The binder covered a largely hydrophobic, helical surface on a VanZ family protein from Chitinibacteraceae, along with an adjoining loop. It was a minibinder of 94 residues. All structures and binding effects here were evaluated by computer, and none was measured.

Target sequence: MKHFANKPYLRLAFYLWMACIWIGSLIPLGPPSGNHGDKIEHFIGYAILAGLGQLIWQQPRRAWLLASLMGVAVEFAQACTTWRSFDLYDMLANAIGAAIGTTLAYLYLRRTQAT

Starting binder: PSLREYAAEMGRLAAEIARTGDPDAIREFAELLVEFKAAFDDSDDPETRRAALRLFLTALILAQAYIMAAPDLDDEELEELDREFEEELERELQ

In silico complex, binder last:
């Protein structure tokens, strides 16, 4: 049976991905993208973050909350730095992405741990 | 109710969510976020908007840090973290 006993590598990946989301969301030097690219990027980014959190802590509620609250915080930070309003639909998309990522990681763990 | 009052209340709810994960607190947070958005968009004072955003952002960052740290702690370390978290949050939200 395969276990995730080597948490240091997963934690490093998690923290690096967190940093990537913060940097990519706050620095205006990101690549120019179409109107839909930014929303998809946020959705996928938080799904990956929540999935990593589930792999590390194996607590679905905690993984979802961590990623979702970060999604809210990032939107507020963007509003602080760009003087634009914040977008509730982006926050919702981040939370939904986090839920999907958590669920996929949960199912992955169940499959690998049951065998 | 001012933007600062909305931000402070939402910050307290974020802390409750971080400590307990209570579904009722999550629902209340989401409902207040909608109200805060409406009040934020109606405000035309840039300094008030900025202050409210900074206050709430600080509370969210503290809540996120708590969520990340708590699972690795034993009961004694967690009690200490809870005290430190509450003290820091109170200082930021005063």
């Amino acid at each position: 049976m395969k276990h995730f006993a080597n948490k240091p590598y997963l934690r490093l990946a998690f923290y690096l991905w967190m940093a990537c989301i913060w940097i990519g969301s706050l620095i205006p030097l990101g690549p120019p993208s179409g109107n839909h690219g930014d929303k998809i990027e946020h959705f996928i980014g938080y799904a990956i973050l929540a999935g990593l959190g589930q792999l590390i802590w194996q607590q679905p509620r905690r993984a979802w909350l961590l990623a979702s609250l970060m999604g809210v915080a990032v939107e507020f930070a963007q509003a602080c730095t760009t003087w634009r309003s914040f977008d509730l639909y982006d926050m919702l998309a981040n939370a939904i992405g986090a839920a999907i990522g958590t669920t996929l990681a949960y199912l992955y763990l169940r499959r690998t741990q049951a065998t | 109710p001012s933007l600062r009052e909305y931000a402070a209340e939402m910050g307290r709810l974020a802390a409750e969510i971080a400590r307990t994960g209570d579904p009722d607190a999550i629902r209340e947070f989401a409902e207040l976020l909608v109200e805060f958005k409406a009040a934020f968009d109606d405000s035309d004072d840039p300094e008030t908007r900025r202050a409210a955003l900074r206050l709430f952002l600080t509370a969210l960052i503290l809540a996120q840090a708590y969520i990340m740290a708590a699972p690795d702690l034993d009961d004694e370390e967690l009690e200490e973290l809870d005290r430190e978290f509450e003290e820091e949050l109170e200082r930021e939200l005063q």

The binder's helix 3 ran along the target from Trp83 and Phe76 to Leu66 and Arg62, while its helix 2 met the loop at Ser85 and Phe86. Each mutant was made from, and compared with, the best design so far, called the template.

## Mutant 1: R54E

The R54E variant was assessed, and the predicted verdict was inconsequential. In the binder's helix 3, both arginine and glutamate only grazed target Cys80, which probably left room for the charge reversal. Binder Arg50 lost its contact with target Trp83 at no evident cost. The template stayed.

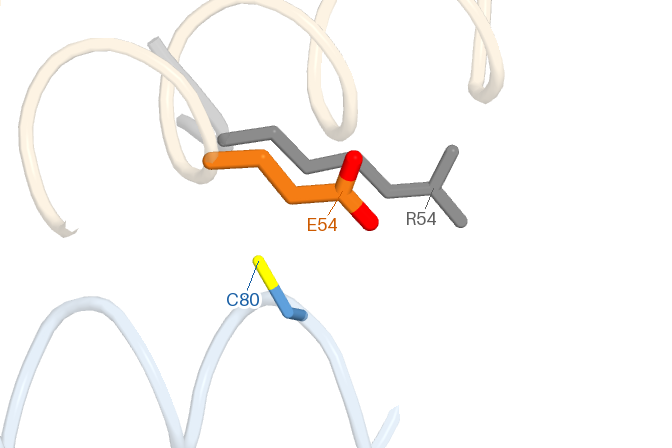
R54E near target Cys80, with the old side chain gray, the new one orange and target residues blue, as in all close-ups. Here and below, any dashes link polar atoms that lie close in one sampled model; the text follows the consensus of the predictions, so the two can differ.

## Mutant 2: F56R

F56R made the binder likely far poorer than the template. Phe56, in helix 3, had rested against target Val72 and Phe76, and with arginine the complex could not be placed reliably. A charge presumably suited this nonpolar patch much less than an aromatic ring did.

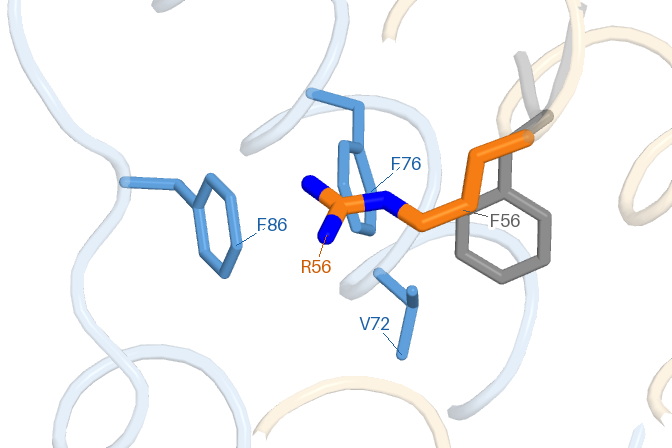
F56R laid onto the template's pose, with target Val72, Phe76 and Phe86.

## Mutant 3: F40Y, L60K, I67K

The predicted effect of F40Y, L60K and I67K on binding was strongly unfavorable. Binder Phe40 had lain against target Ser85 and Phe86, Leu60 against Val72, Ala73 and Phe76, and Ile67 against Arg62 and Leu66. No dependable pose emerged. Two lysines on a greasy face were plausible culprits, though no change was isolated.

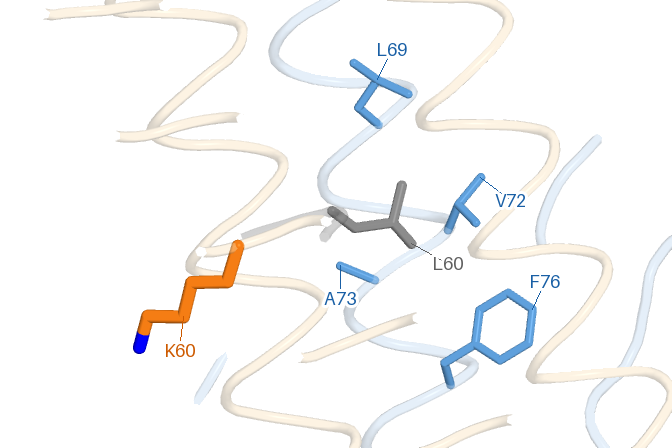
L60K laid onto the template's pose, with target Leu69, Val72, Ala73 and Phe76.

## Mutant 4: M68L

The model said M68L left the interface about as strong as before. Late in helix 3, methionine had touched target Met18 and Leu66. Leucine kept both and added Phe14, Tyr15 and Trp57. Either hydrophobic residue seemed to serve, and the wider contact did not earn the change a place in the template.

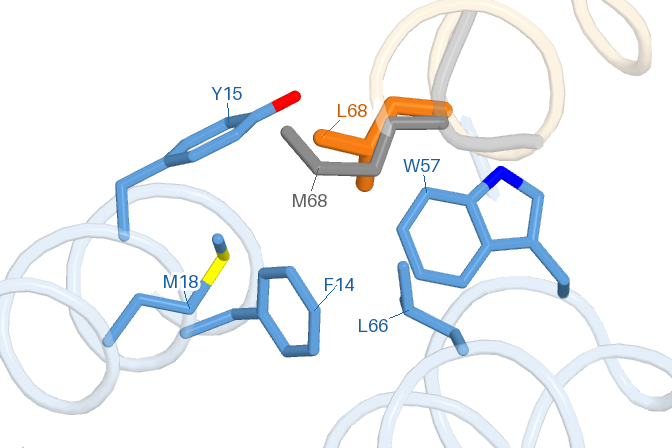
M68L with target Phe14, Tyr15, Met18, Trp57 and Leu66.

## Mutant 5: L57I

L57I was evaluated, with no real difference in predicted binding. Midway along helix 3, leucine had met target Ala73 and Ala77, whereas isoleucine met Phe76 and Ala77. This looked like an even trade between side chains of equal size, and Leu57 stayed.

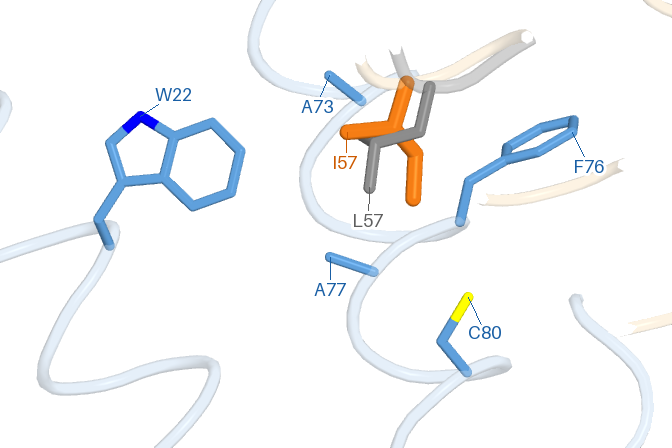
L57I with target Trp22, Ala73, Phe76, Ala77 and Cys80.

## Mutant 6: K37V

With K37V, the binder was predicted to be far poorer than the template. From helix 2, Lys37 had hydrogen-bonded to target Ser85 and the backbone of Phe86, while also lying against Phe86 and Leu88. Valine has neither the reach nor the polar tip for this, which probably explained why no reliable complex was found.

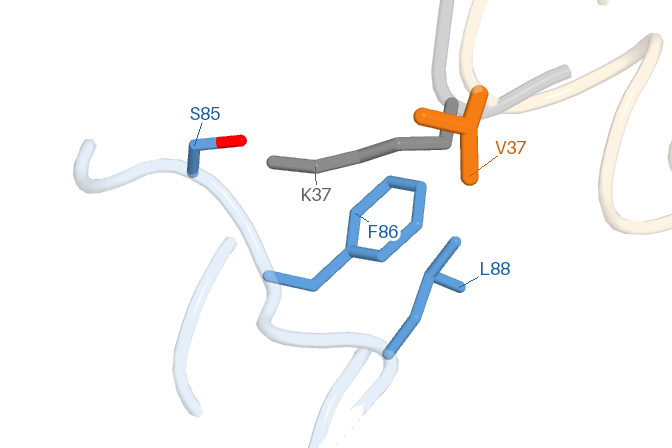
K37V laid onto the template's pose, with target Ser85, Phe86 and Leu88.

## Mutant 7: L57W

L57W had an unfavorable computed effect on binding. The tryptophan kept target Ala77, reached Trp22 and hydrogen-bonded to the backbone of Ala73. However, binder Ile26, Phe40 and Arg50 lost contact with target Trp64, Ser85 and Trp83, respectively. The ring may have been too bulky to let the rest of the binder settle.

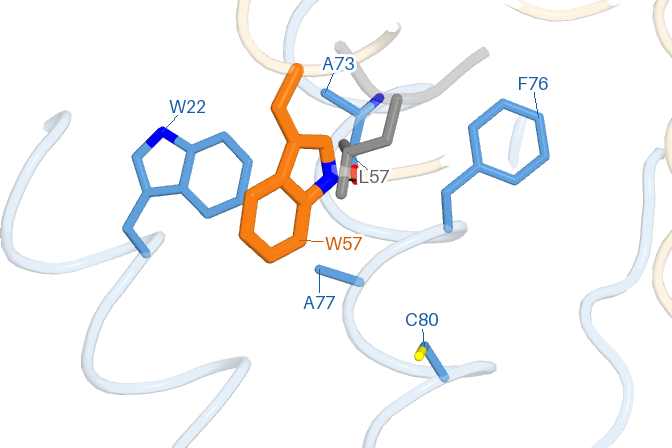
L57W with target Trp22, Ala73, Phe76, Ala77 and Cys80.

## Mutant 8: T20D

According to the model, T20D left binding essentially intact. Thr20, at the end of helix 1, had no lasting target contact, and aspartate only brushed target Arg61 without forming a salt bridge. Binder Pro46 gained target Trp83, while Ile26 lost Trp64. The change was not kept.

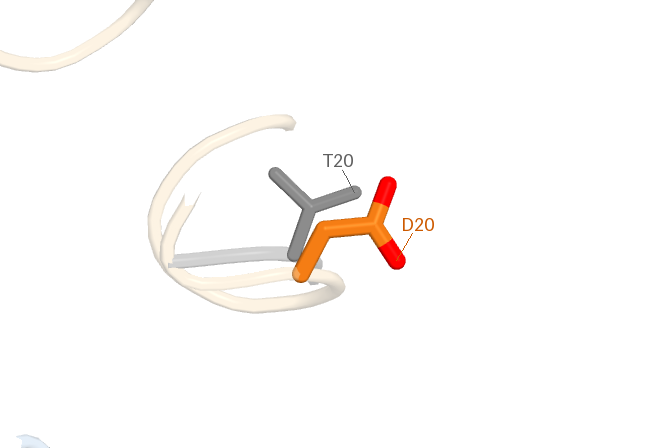
T20D, with no target residue close enough to be drawn.

## Mutant 9: K37Y, D41N, L60I

The K37Y, D41N and L60I variant was judged highly detrimental to predicted binding. It altered both binder residues that hydrogen-bonded to target Ser85, plus the leucine on Val72, Ala73 and Phe76, and yielded no trustworthy pose. Losing Lys37 may have sufficed, as with K37V, so this said little about the other changes.

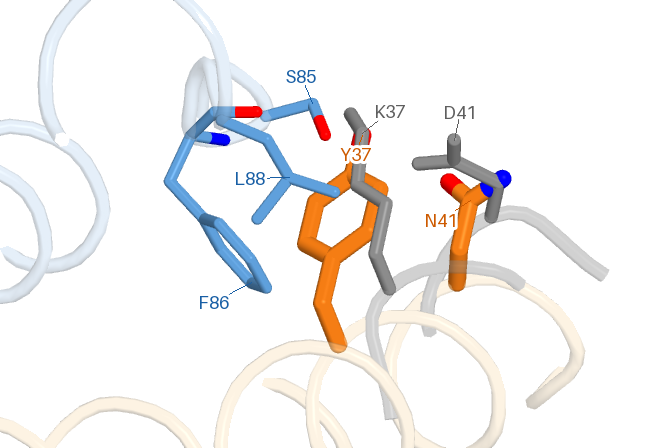
K37Y and D41N laid onto the template's pose, with target Ser85, Phe86 and Leu88.

## Mutant 10: K37V, L60M, I67S

K37V, L60M and I67S together gave what was likely a far poorer binder. The complex again could not be modelled with confidence. Serine offered less nonpolar surface for target Arg62 and Leu66, while methionine kept position 60 hydrophobic. Since K37V had a similar result alone, neither could be judged.

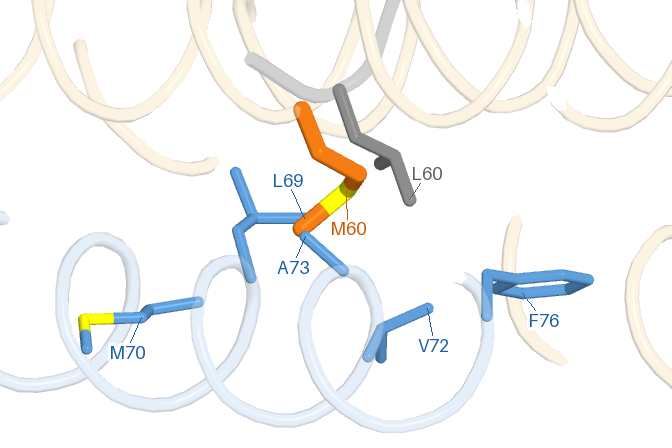
L60M laid onto the template's pose, with target Leu69, Met70, Val72, Ala73 and Phe76.

## Mutant 11: Q64R

The predicted effect of Q64R on binding was unfavorable. Gln64, in helix 3, had sat against target Leu66 and Met70, but arginine found no stable partner and the binder shifted. New contacts, such as binder Phe56 with target Trp22, came with losses, including binder Gly21's backbone hydrogen bond to target Arg61. A long, charged side chain apparently fitted this nonpolar spot badly.

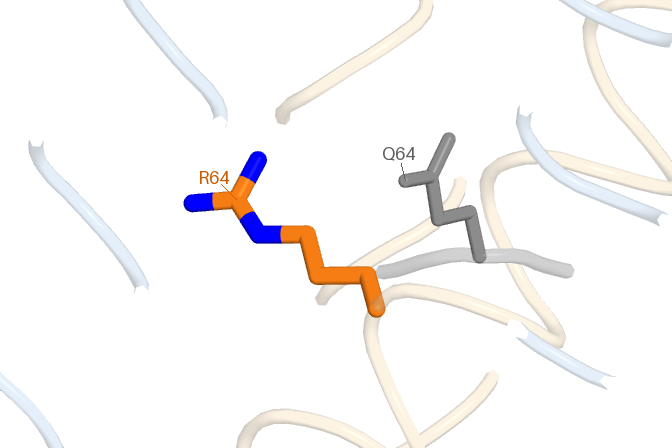
Q64R, with the old binder laid onto the new pose and no target residue close enough to be drawn.

## Mutant 12: L33V, D82E, R83E

The model said L33V, D82E and R83E left the interface about equally strong. In helix 2, Leu33 had pressed on target Phe76 and Leu88, while the shorter valine only skimmed Phe86, Leu88 and Met91. The helix 4 changes made no persistent contact. The pose moved, bringing binder Ala14, Ile17 and Phe29 onto target Leu69, which may have offset losses at Trp64, Ser85 and Trp83. The template stayed.

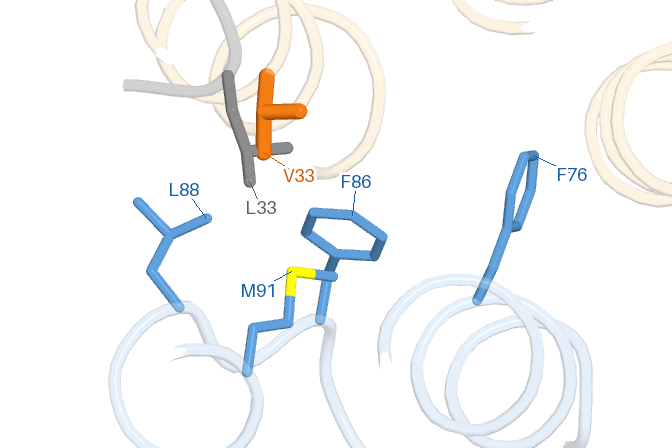
L33V with target Phe76, Phe86, Leu88 and Met91.

## Mutant 13: L89F

L89F was assessed as inconsequential for predicted binding. Neither side chain at this helix 4 position held a contact with the target, so the larger ring presumably had nothing to add. It was not adopted.

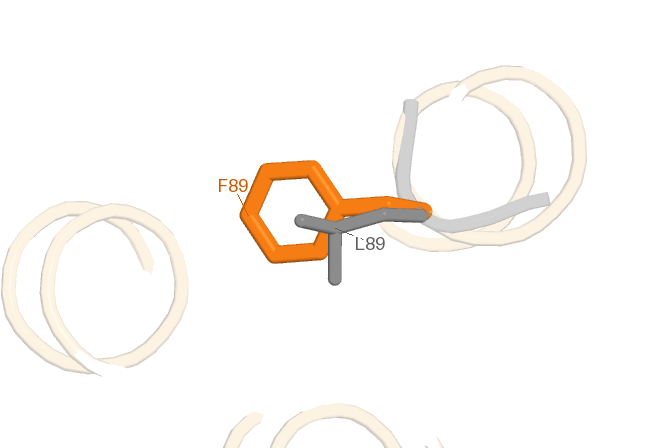
L89F, with no target residue near enough to be drawn.

## Mutant 14: P71G

P71G left the binder likely on par with the template. Near the end of helix 3, proline had leaned on target Trp57 and Arg62, which glycine hardly reached. Binder Asp72 gained a hydrogen bond to that tryptophan, perhaps compensating, while Leu60 lost target Phe76. Pro71 stayed.

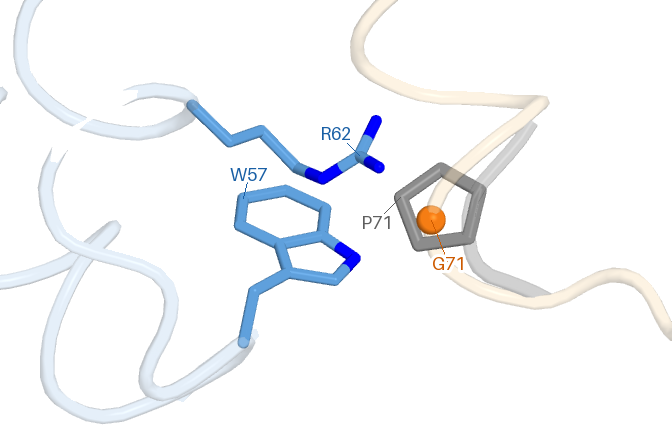
P71G with target Trp57 and Arg62.

## Mutant 15: F40Y, I61M, I67L

The computed effect of F40Y, I61M and I67L on binding was favorable. Binder Tyr40 stayed on target Ser85 and Phe86. Met61 reached target Trp22, where isoleucine had made no regular contact. Leu67 added target Leu65 while keeping Leu66, Arg62 and the backbone hydrogen bond to that arginine. Fuller hydrophobic coverage was a plausible cause, though no single change could be credited. All three entered the template.

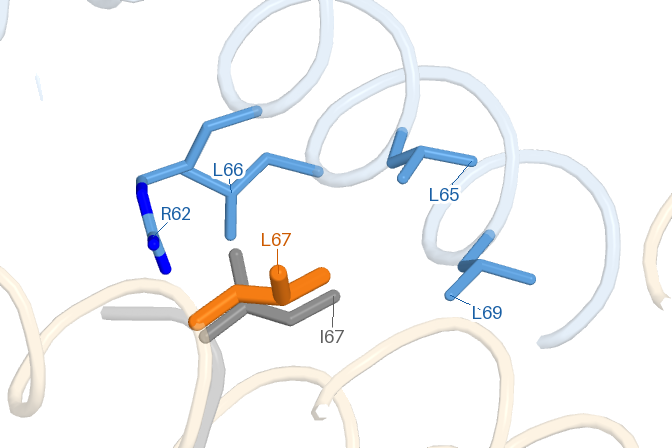
I67L with target Arg62, Leu65, Leu66 and Leu69.

## Mutant 16: P46K, L57I, L60K

The model said P46K, L57I and L60K greatly weakened the interface. No credible pose remained. Binder Pro46 had touched target Trp83, and L57I had been tolerated alone in the earlier template. Suspicion fell mainly on Lys60, a charge facing target Val72, Ala73 and Phe76, but Lys46 could not be excluded.

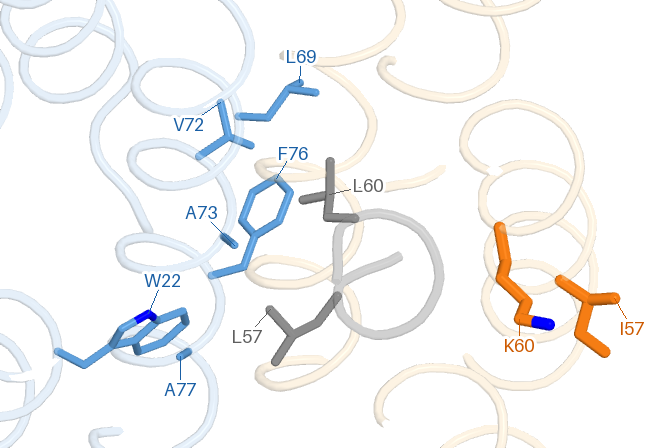
L60K and L57I laid onto the template's pose, with target Trp22, Leu69, Val72, Ala73, Phe76 and Ala77.

## Mutant 17: L57V, L67I, M68L

The L57V, L67I and M68L variant was evaluated, and the predicted verdict was detrimental. Binder Val57 traded target Ala73 for Phe76, Ile67 gave up target Leu65, and Leu68 matched the contacts methionine made in this template. As M68L had been neutral earlier, the smaller valine or the reversal at 67 seemed the likelier cause.

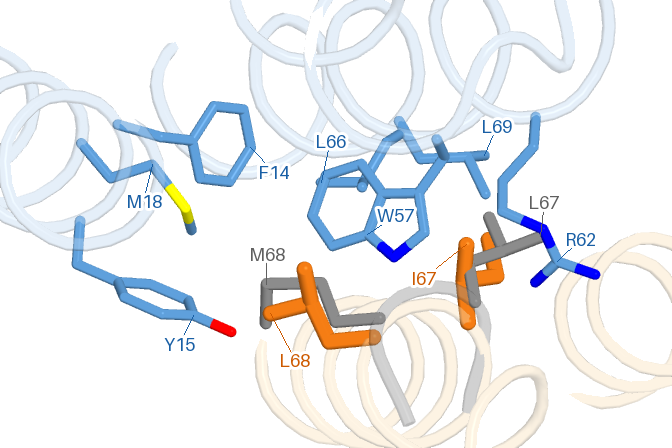
M68L and L67I with target Phe14, Tyr15, Met18, Trp57, Arg62, Leu66 and Leu69.

## Mutant 18: L60W

L60W made the binder likely better than the template. Leucine had covered target Val72, Ala73 and Phe76. Tryptophan instead spanned Trp22, Leu69, Met70 and Ala73 and hydrogen-bonded to the backbone of Leu69. Binder Met10 gained target Phe76, and Phe29 and Phe56 gained Val72, while Met61 lost Trp22 and Gln64 lost Met70. The broad ring, with its hydrogen-bond donor, appeared to fill this site more completely, and it joined the template.

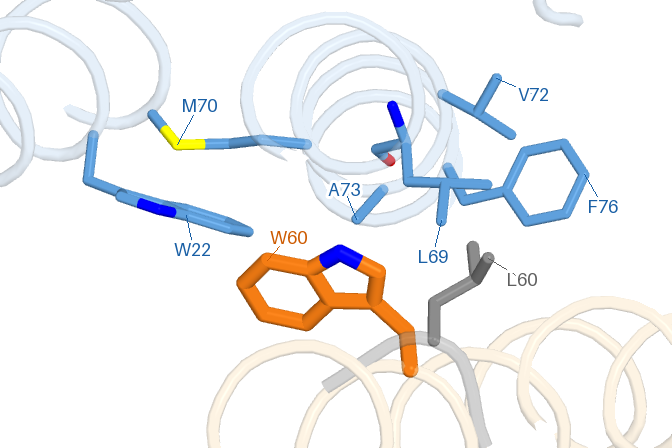
L60W with target Trp22, Leu69, Met70, Val72, Ala73 and Phe76.

## Mutant 19: A59F, W60L, Q64I

Together, A59F, W60L and Q64I had an unfavorable predicted effect on binding. Binder position 59 stayed clear of the target, and Ile64 added target Leu69 and Met70 to Leu66. Leu60 returned to its old partners without the hydrogen bond, and binder Met10, Phe29 and Leu33 lost contacts with target Phe76 or Val72. Removing the tryptophan was the likeliest cause, so Ile64's own value remained unclear. The template stayed.

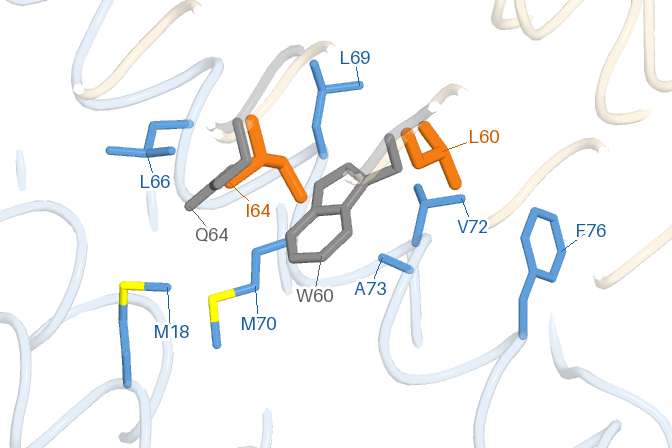
W60L and Q64I with target Met18, Leu66, Leu69, Met70, Val72, Ala73 and Phe76.

## The resulting design

Mutant 18 was the best overall, carrying F40Y, L60W, I61M and I67L. Its interface was modelled with confidence, and it was predicted to bind far better than the starting design.

Final binder: PSLREYAAEMGRLAAEIARTGDPDAIREFAELLVEFKAAYDDSDDPETRRAALRLFLTAWMLAQAYLMAAPDLDDEELEELDREFEEELERELQ

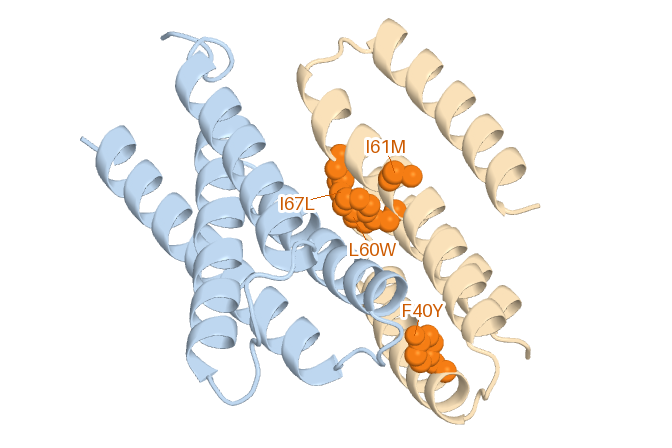
The whole final complex, with the target pale blue, the binder pale orange and the side chains that differ from the start as orange spheres.

The predictions favored a hydrophobic helix 3 along the target surface from Leu65 to Ala77. That meant tryptophan at binder position 60, reaching target Trp22 and the Leu69 backbone, and phenylalanine at 56 against target Val72 and Phe76. Binder position 57 suited the mid-sized leucine or isoleucine, and 68 took methionine or leucine. Tyr40, Met61 and Leu67 were supported only as a group.

At the target's Ser85 and Phe86 loop, the predictions favored a long hydrogen-bond donor, binder Lys37, flanked in the final design by Tyr40 and Asp41. They argued against replacing that lysine with valine, placing tryptophan at 57, or putting arginine at 56 or 64. Lysine at 60 or 67 was also suspect, though tried only in combinations. Changes at peripheral binder positions 20, 54, 71 and 89 offered no predicted gain.